The target was a PPOX class F420-dependent oxidoreductase of the TIGR03668 family, from a Chloroflexota bacterium. Its site lay across several beta strands and the adjoining loops and helix, mixing exposed tryptophans and leucines with charged side chains.

Target sequence, possibly one domain of the protein: MATLDDVRAQLEAARHGYLSTASADAAPHLQPVVFQVVGEAVYIAIDEKPKTTLRLRRLTNIEENPRFALLIDHYDDDWSRLWWVLLRGPAEALWPSEWDAEEAERVIAALRGKYPQYESMDLEERPLLRLRPDRVTRWSASGDYR

Starting minibinder, 76 residues: GQTPAQILQSQVEVFEKDFKDTEAERKAFEAFRAVVEEAFAENGLDFNDPNAKMSPDAFRDIYTARMIAAVRQFVQ

Co-folded model of the target and the binder:
Amino acid sequence: MATLDDVRAQLEAARHGYLSTASADAAPHLQPVVFQVVGEAVYIAIDEKPKTTLRLRRLTNIEENPRFALLIDHYDDDWSRLWWVLLRGPAEALWPSEWDAEEAERVIAALRGKYPQYESMDLEERPLLRLRPDRVTRWSASGDYR
Amino acid sequence: GQTPAQILQSQVEVFEKDFKDTEAERKAFEAFRAVVEEAFAENGLDFNDPNAKMSPDAFRDIYTARMIAAVRQFVQ
């Protein structure tokens, strides 16, 4: 079983992933996300228009079933260079009124450092998803994750 | 080196090792494997043949099915 530390470099470098959440009925919802690993968790900012049906579904799914799967898939047409990382664990939606100020400050800074596009966005007014991996699965065609 | 079929099959082996500790995990793995096996069959290939020859399109179809299955089956 791999650990979060085993894949930290891959998470820091990867530009996007695929997040799966499920309703109480376990119907999965899958969507592309951007993210950053900070400490022992992975964080996703809900973008500046959280009123869309898809964004509401993701938050509702986590409130009903607080689990996630996040896939980082490294595709290359040279199939010997393929690898992926799958994270699973508890998930929590964190609304701005509920934030720990120091945690939120670090997470927002980390997201803005990784995605310059966030510099012009009001992340302080948007919910965060905190994903705490309790299972890490990885695979590589060559044993190399570069 | 590994054949394209062996590459795809080795991914299933990793999930089998990591998803065997509870009944829920075993059921999720069986559902995942079934999706991959069906993707092989839809491309005229036998999942149990380590020497199955496949086009780049067939490889990409099966690889994509594996990705979708992984995030769908393992969210629980």

All structures and binding changes here were computed from predicted interfaces, and none was measured. The starting binder laid its first helix along target Trp79, Trp84 and Trp139, while its third helix ran from target Trp79 toward Leu71 and Pro28. Each mutant was made from the best design so far, called the parent.

The first mutant had aspartate in place of Phe19, a loop residue resting against target Arg88. With this substitution, the binder was predicted to outperform the parent, and it was carried forward. Asp19 made a backbone hydrogen bond with target Arg135, while binder Asp18 gained a salt bridge to target Arg88, a charge pairing that may explain the gain.

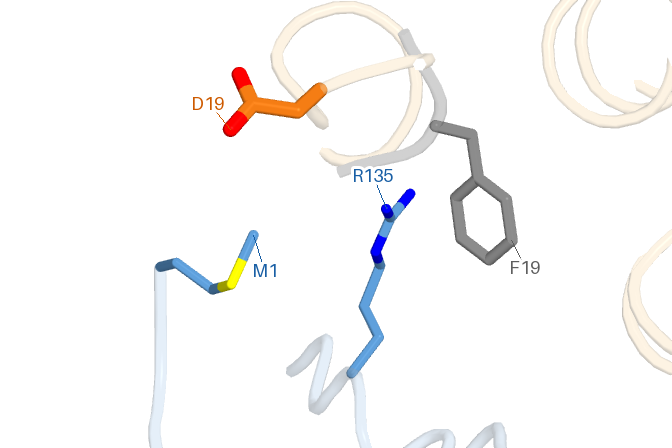
Aspartate in place of Phe19 near target Met1 and Arg135, with the old binder overlaid on the new pose (old side chain gray, new orange, target residues blue). Only one of the repeated predictions is pictured each time, with dashes for its possible hydrogen bonds; only those that persist from model to model count as bonds in the text.

Next came arginine in place of Phe15 and isoleucine in place of Asp21. Phe15, in the first helix, lay against target Trp84, Leu86 and Thr137, while Asp21 grazed target Arg135. The prediction was much looser binding than the parent's. No reliable pose emerged, though a charge could well be costly in that greasy patch.

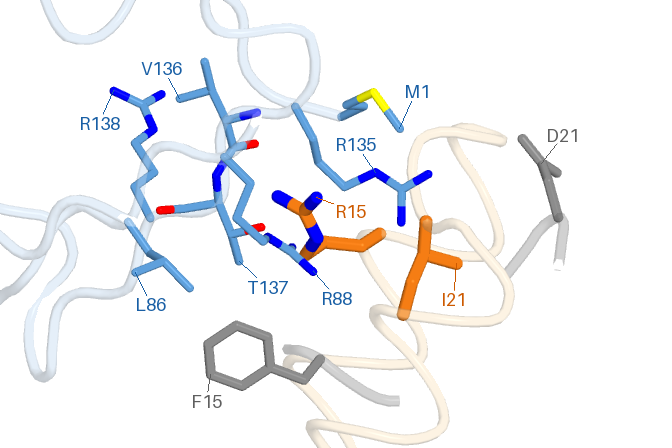
Arginine in place of Phe15 and isoleucine in place of Asp21, overlaid on the parent's pose near target Leu86 and Arg135.

Leucine in place of Phe59 was paired with methionine in place of Val75. Phe59, in the third helix, touched target Trp79 and Leu82, and Val75, in the tail, met target Ser20, Thr21 and Phe68. The computed effect on binding was a large reduction. The complex was too uncertain to show which substitution was responsible.

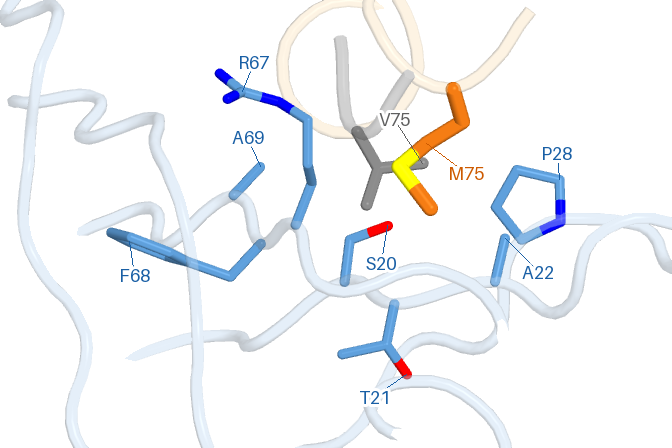
Methionine in place of Val75, near target Ser20, Thr21 and Phe68.

Arginine in place of Gln11 came with valine in place of Met67. Gln11 hydrogen-bonded to target Trp84 and leaned on Trp139, while Met67 touched target Leu71 and Asp73. The resulting binder was modelled as far looser than the parent. Its placement was unclear, but crowding at the tryptophans or a beta-branched residue in the helix might have hurt.

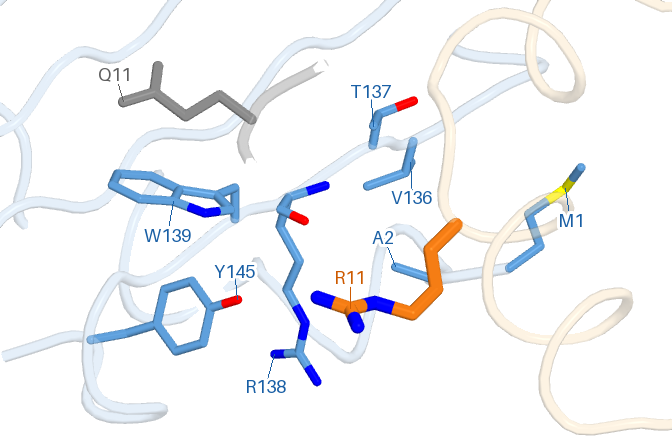
Arginine in place of Gln11, overlaid on the parent's pose near target Thr137 and Trp139.

Another mutant had phenylalanine in place of Gln2, which only brushed target Ala141, and threonine in place of Val71, which touched target Leu30 and Leu71 and made a backbone hydrogen bond with Ser20. With both present, the binder was predicted to fall far short of the parent. There was no dependable structure to explain why.

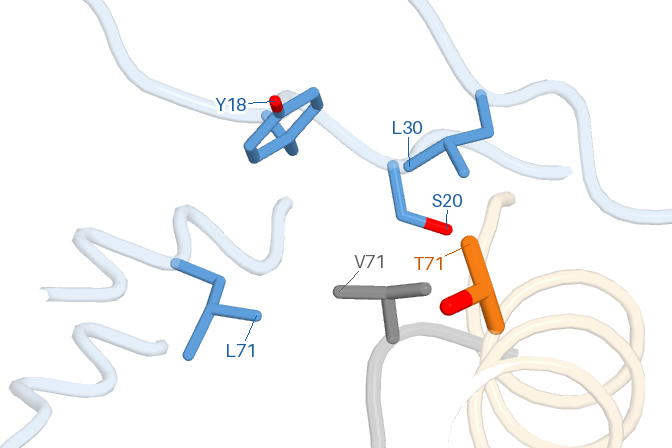
Threonine in place of Val71, overlaid on the parent's pose near target Ser20, Leu30 and Leu71.

Alanine in place of that same Val71 was combined with glutamate in place of Asp18, the partner of target Arg88 and Thr137. Predicted binding came out about level with the parent, which was retained. Glu18 kept the salt bridge and hydrogen bond, and Ala71 kept the backbone bond but lost the target leucines. Those leucine contacts were perhaps dispensable, unless the glutamate compensated.

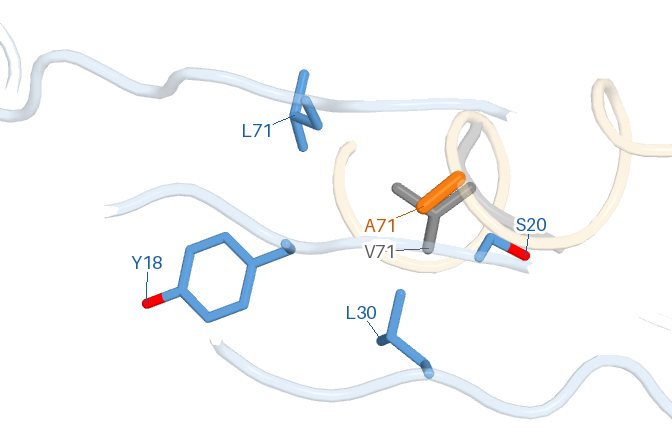
Alanine in place of Val71, near target Ser20, Leu30 and Leu71.

Leucine in place of Ile7 and lysine in place of Phe15 both altered the first helix, where Ile7 met target Trp79 and Trp139 and Phe15 covered target Trp84 and Leu86. The modelled effect was a steep drop in binding. The pose was unresolved, but the result echoed the earlier pair with a positive charge at position 15.

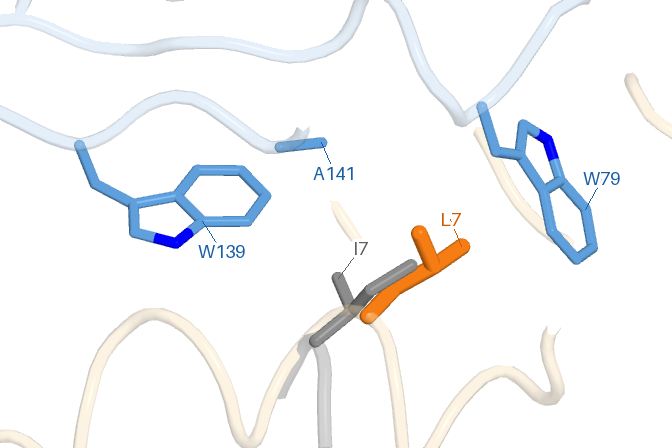
Leucine in place of Ile7, near target Trp79, Trp139 and Ala141.

Then came isoleucine in place of Val14, which touched target Trp139, and tryptophan in place of Arg72, which touched target Pro28. This pair gave a looser predicted binder than the parent. Trp72 kept the proline contact, but Ile14 shifted to target Trp84 and Thr137. Binder Asp18 lost its bonds to target Arg88 and Thr137, and new salt bridges from binder Asp19 apparently did not make up the difference.

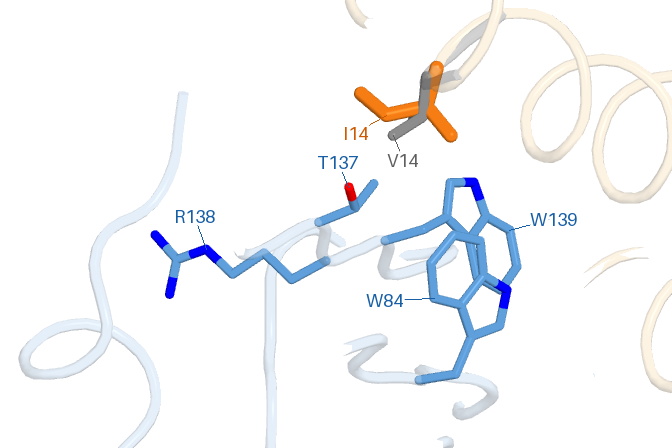
Isoleucine in place of Val14, near target Trp84, Thr137 and Trp139.

Phenylalanine in place of Ile7 was tested alone, at the contact with target Trp79 and Trp139. With it, the binder was expected to underperform the parent. The mutant could not be placed reliably, and the ring may have been too bulky beside the two tryptophans.

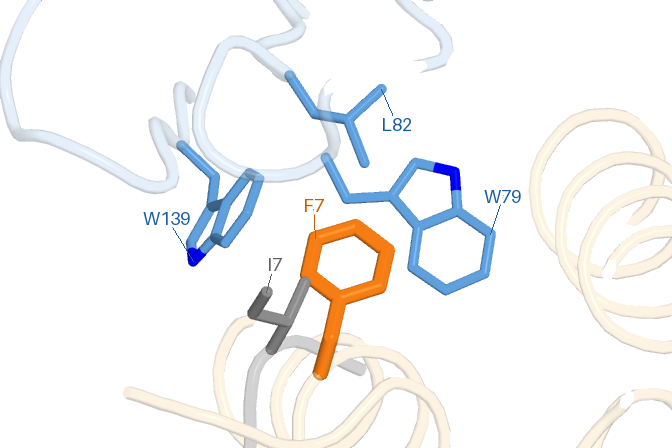
Phenylalanine in place of Ile7, near target Trp79, Leu82 and Trp139.

In the third helix, alanine in place of Arg60 accompanied phenylalanine in place of Tyr63. Arg60 skimmed target Tyr75, whereas Tyr63 hydrogen-bonded to target Asp73 and lay against Tyr75 and Leu82. The prediction was far weaker binding. Both substitutions removed polar groups, but without a trustworthy pose the cause stayed open.

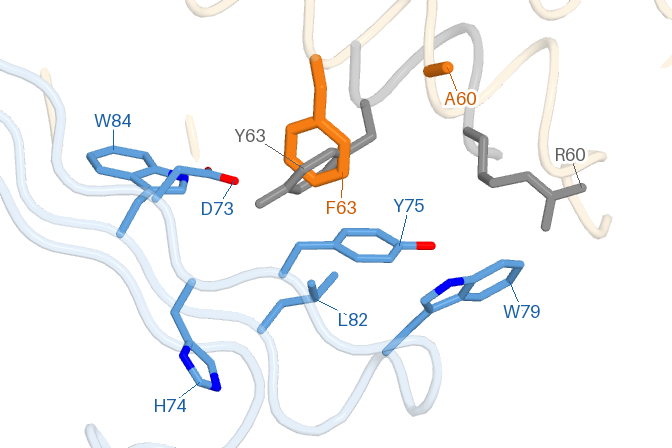
Phenylalanine in place of Tyr63 and alanine in place of Arg60, overlaid on the parent's pose near target Asp73 and Tyr75.

Asparagine in place of Gln11 shortened the amide side chain lying against target Trp84 and Trp139. The computed effect on binding was a reduction. Asn11 kept both contacts and the hydrogen bond, but binder Asp18 lost its bond to target Thr137. Possibly the shorter reach nudged the helix.

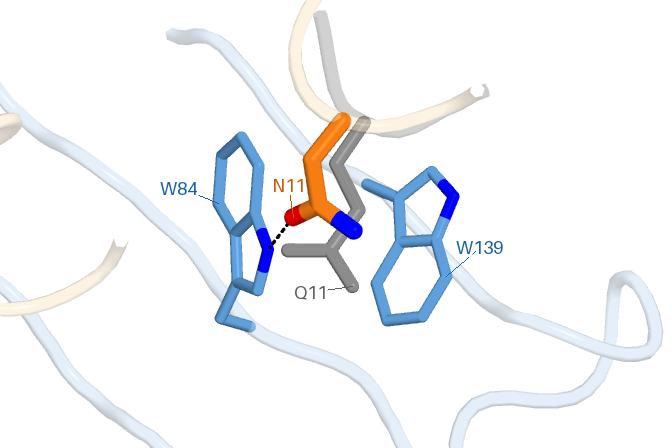
Asparagine in place of Gln11, near target Trp84 and Trp139.

Asparagine in place of Gln2, at the fringe by target Ala141, went with histidine in place of Phe59, which covered target Trp79 and Leu82. The resulting binder was predicted to be much looser. No clear pose was found, although a polar ring would plausibly suit that hydrophobic patch poorly.

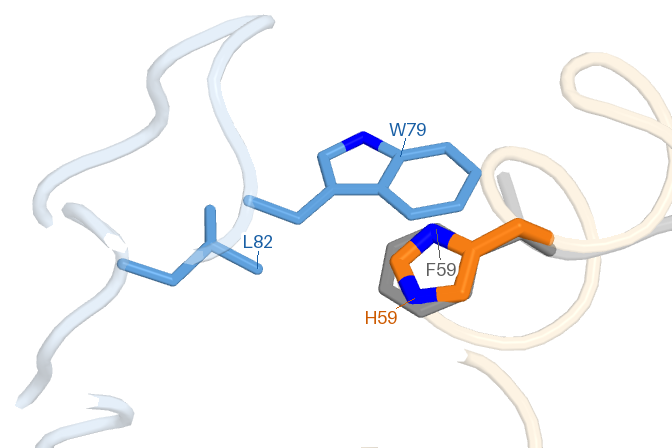
Histidine in place of Phe59, near target Trp79 and Leu82.

Methionine in place of Gln11 removed the amide bonded to target Trp84, and alanine in place of Arg72 trimmed the side chain touching target Pro28. With these, the binder was modelled to outperform the parent, and both were carried forward. Met11 lay against target Trp84 and Trp139, and Ala72 met target Leu30 and Leu71. Binder Tyr63 traded target Asp73 for Trp139, and binder Val71 reached target Trp84. Better hydrophobic packing probably outweighed the lost hydrogen bonds, though neither substitution was isolated.

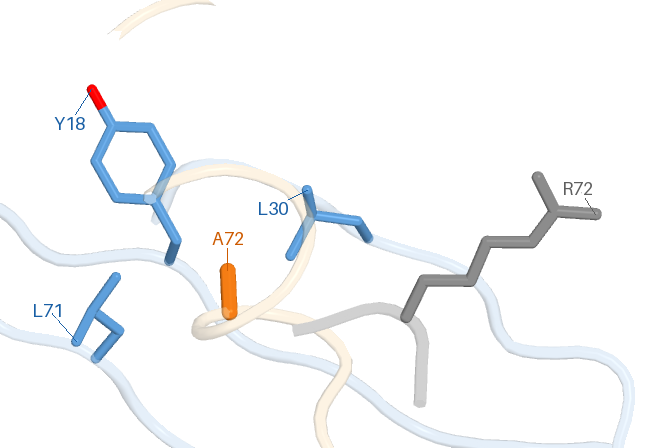
Alanine in place of Arg72 near target Tyr18, Leu30 and Leu71, with the old binder overlaid on the new pose.

The new parent received tyrosine in place of Asp19, which had a backbone bond with target Arg135, and isoleucine in place of Phe59, which touched target Trp79 and Leu82. The predicted effect was a large loss of binding. Tyr19 rested on target Arg88 and hydrogen-bonded to it, while binder Asp18 lost its salt bridge. Ile59 no longer reached target Leu82, so poorer coverage there may have contributed.

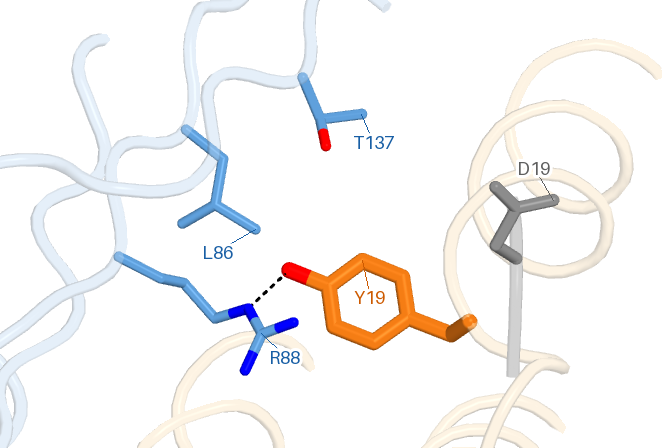
Tyrosine in place of Asp19 near target Leu86 and Arg88, with the old binder overlaid on the new pose.

Phenylalanine in place of Ile7 returned alongside tyrosine in place of Phe15. In this parent, Ile7 touched target Trp79, Trp139 and Ala141, and Phe15 touched target Trp84 and Leu86. The pair made a far looser binder in the model. Its geometry was uncertain, but two enlarged side chains could have crowded this helix face.

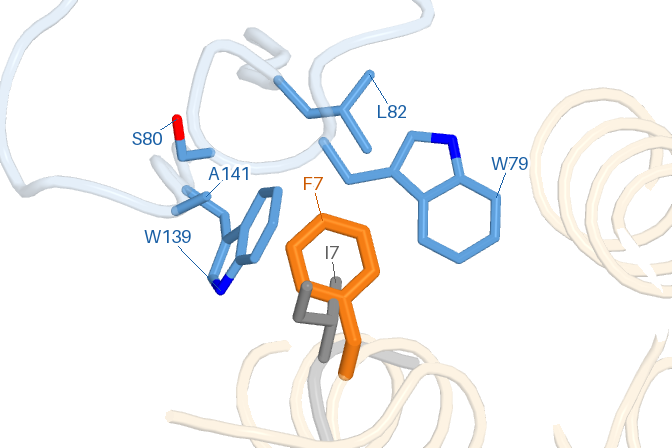
Phenylalanine in place of Ile7, near target Trp79, Trp139 and Ala141.

Phenylalanine in place of Gln2, the loop residue just reaching target Ala141, was then tried alone. With it, the binder was predicted to trail the parent badly, and no credible pose emerged. So slight a contact did not explain the loss, but the result meant that Thr71 need not have caused the earlier pair's decline.

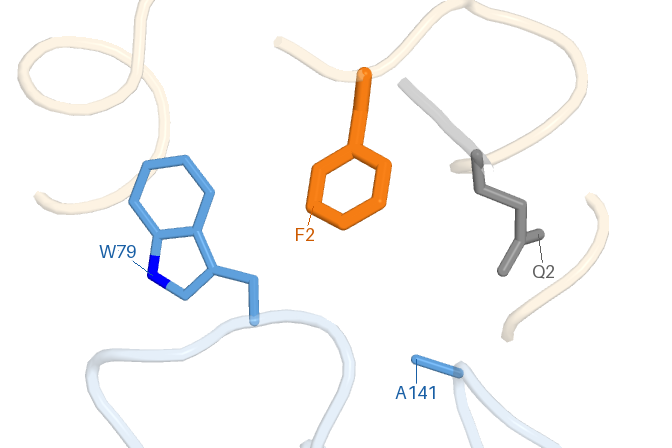
Phenylalanine in place of Gln2, overlaid on the parent's pose near target Trp79 and Ala141.

Glycine in place of Ile7 removed the side chain meeting target Trp79, Trp139 and Ala141. The prediction was looser binding than the parent's. Gly7 kept only a glancing contact with target Trp139, so lost packing, and perhaps a less stable helix, were likely causes.

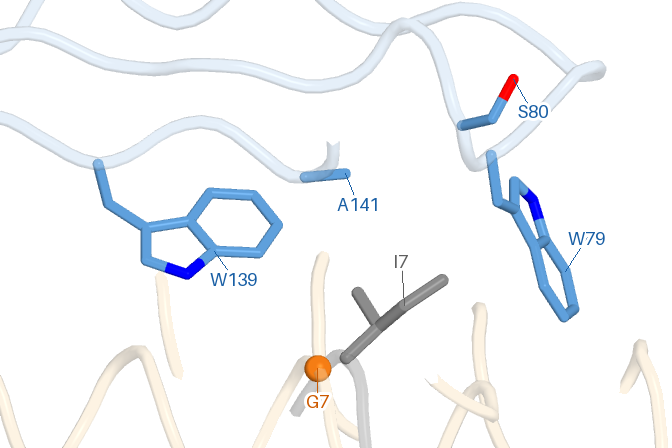
Glycine in place of Ile7, near target Trp79, Trp139 and Ala141.

Phenylalanine in place of Tyr63, now against target Leu82 and Trp139, was joined by glutamine in place of Phe74, a tail residue on target Leu86. The modelled effect on binding was a reduction. Phe63 held its contacts and added target Tyr75, while Gln74 only grazed target Ala69, Leu86 and Arg88. That pointed tentatively to the loss of the ring at position 74.

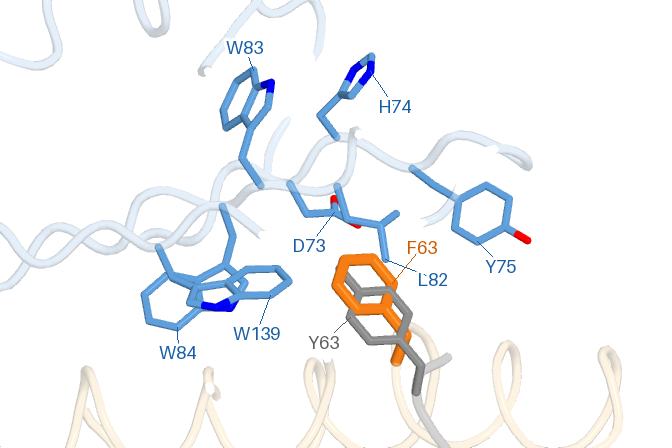
Phenylalanine in place of Tyr63, near target Tyr75, Leu82 and Trp139.

Leucine in place of Phe15, which covered target Trp84 and Leu86, came with phenylalanine in place of Asp19, the backbone partner of target Arg135. The resulting binder was predicted to be far tighter than the parent, and both substitutions were kept. Leu15 stayed on target Trp84, while Phe19 covered target Leu86 and Arg88. Binder Asp18 exchanged its salt bridge with target Arg88 for a backbone hydrogen bond and gained packing against target Met1 and Thr137. Since removing Phe19 had helped earlier, the smaller leucine may have made room for its ring, although the two substitutions were not separated.

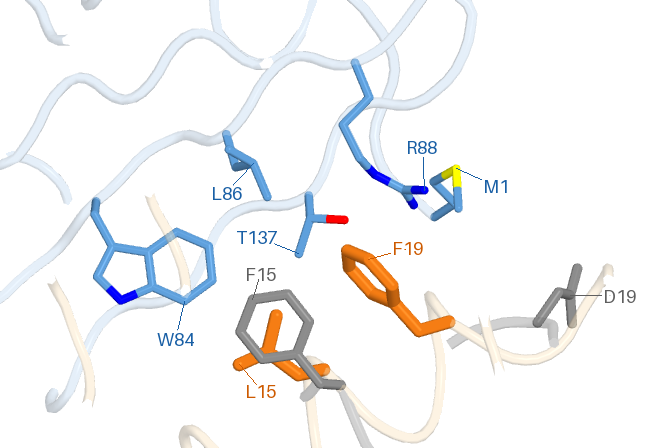
Leucine in place of Phe15 and phenylalanine in place of Asp19, near target Trp84, Leu86 and Arg88.

That mutant was the best overall, with a confidently modelled interface and far better predicted binding than the start. It carried Met11, Leu15 and Ala72, with position 19 back at its original phenylalanine.

Final sequence: GQTPAQILQSMVEVLEKDFKDTEAERKAFEAFRAVVEEAFAENGLDFNDPNAKMSPDAFRDIYTARMIAAVAQFVQ

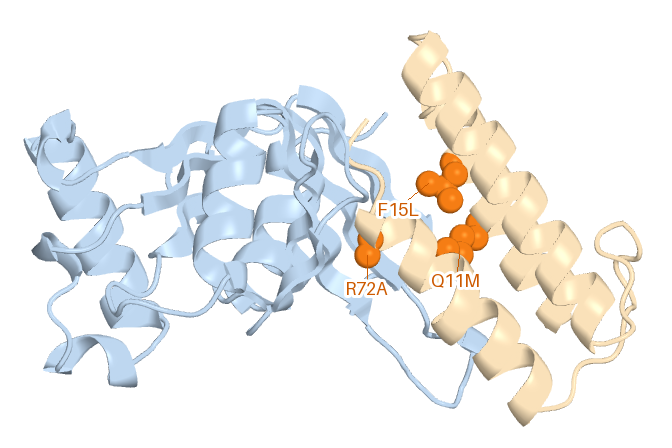
The whole final complex, with the target pale blue, the binder pale orange and side chains that differ from the start as orange spheres.

Overall, the predictions favored well-fitted aliphatic side chains over target Trp79, Trp84 and Trp139, supplied by binder Ile7, Met11, Val14 and Leu15. Around these they favored aromatic rings: binder Phe59 and Tyr63 at target Leu82, and binder Phe74 and Phe19 at target Leu86, with Phe19 favored when accompanied by Leu15. The best design also had a small residue at binder position 72 beside target Leu71, and acidic residues at binder positions 18, 21 and 25 along the edge formed by target Arg88, Arg135 and Thr137.

Single substitutions argued against phenylalanine or glycine at binder position 7, asparagine at 11 and phenylalanine at 2. On the weaker evidence of paired substitutions, the predictions also disfavored positive charge at 11 or 15 and giving up the phenylalanine at 59 or 74.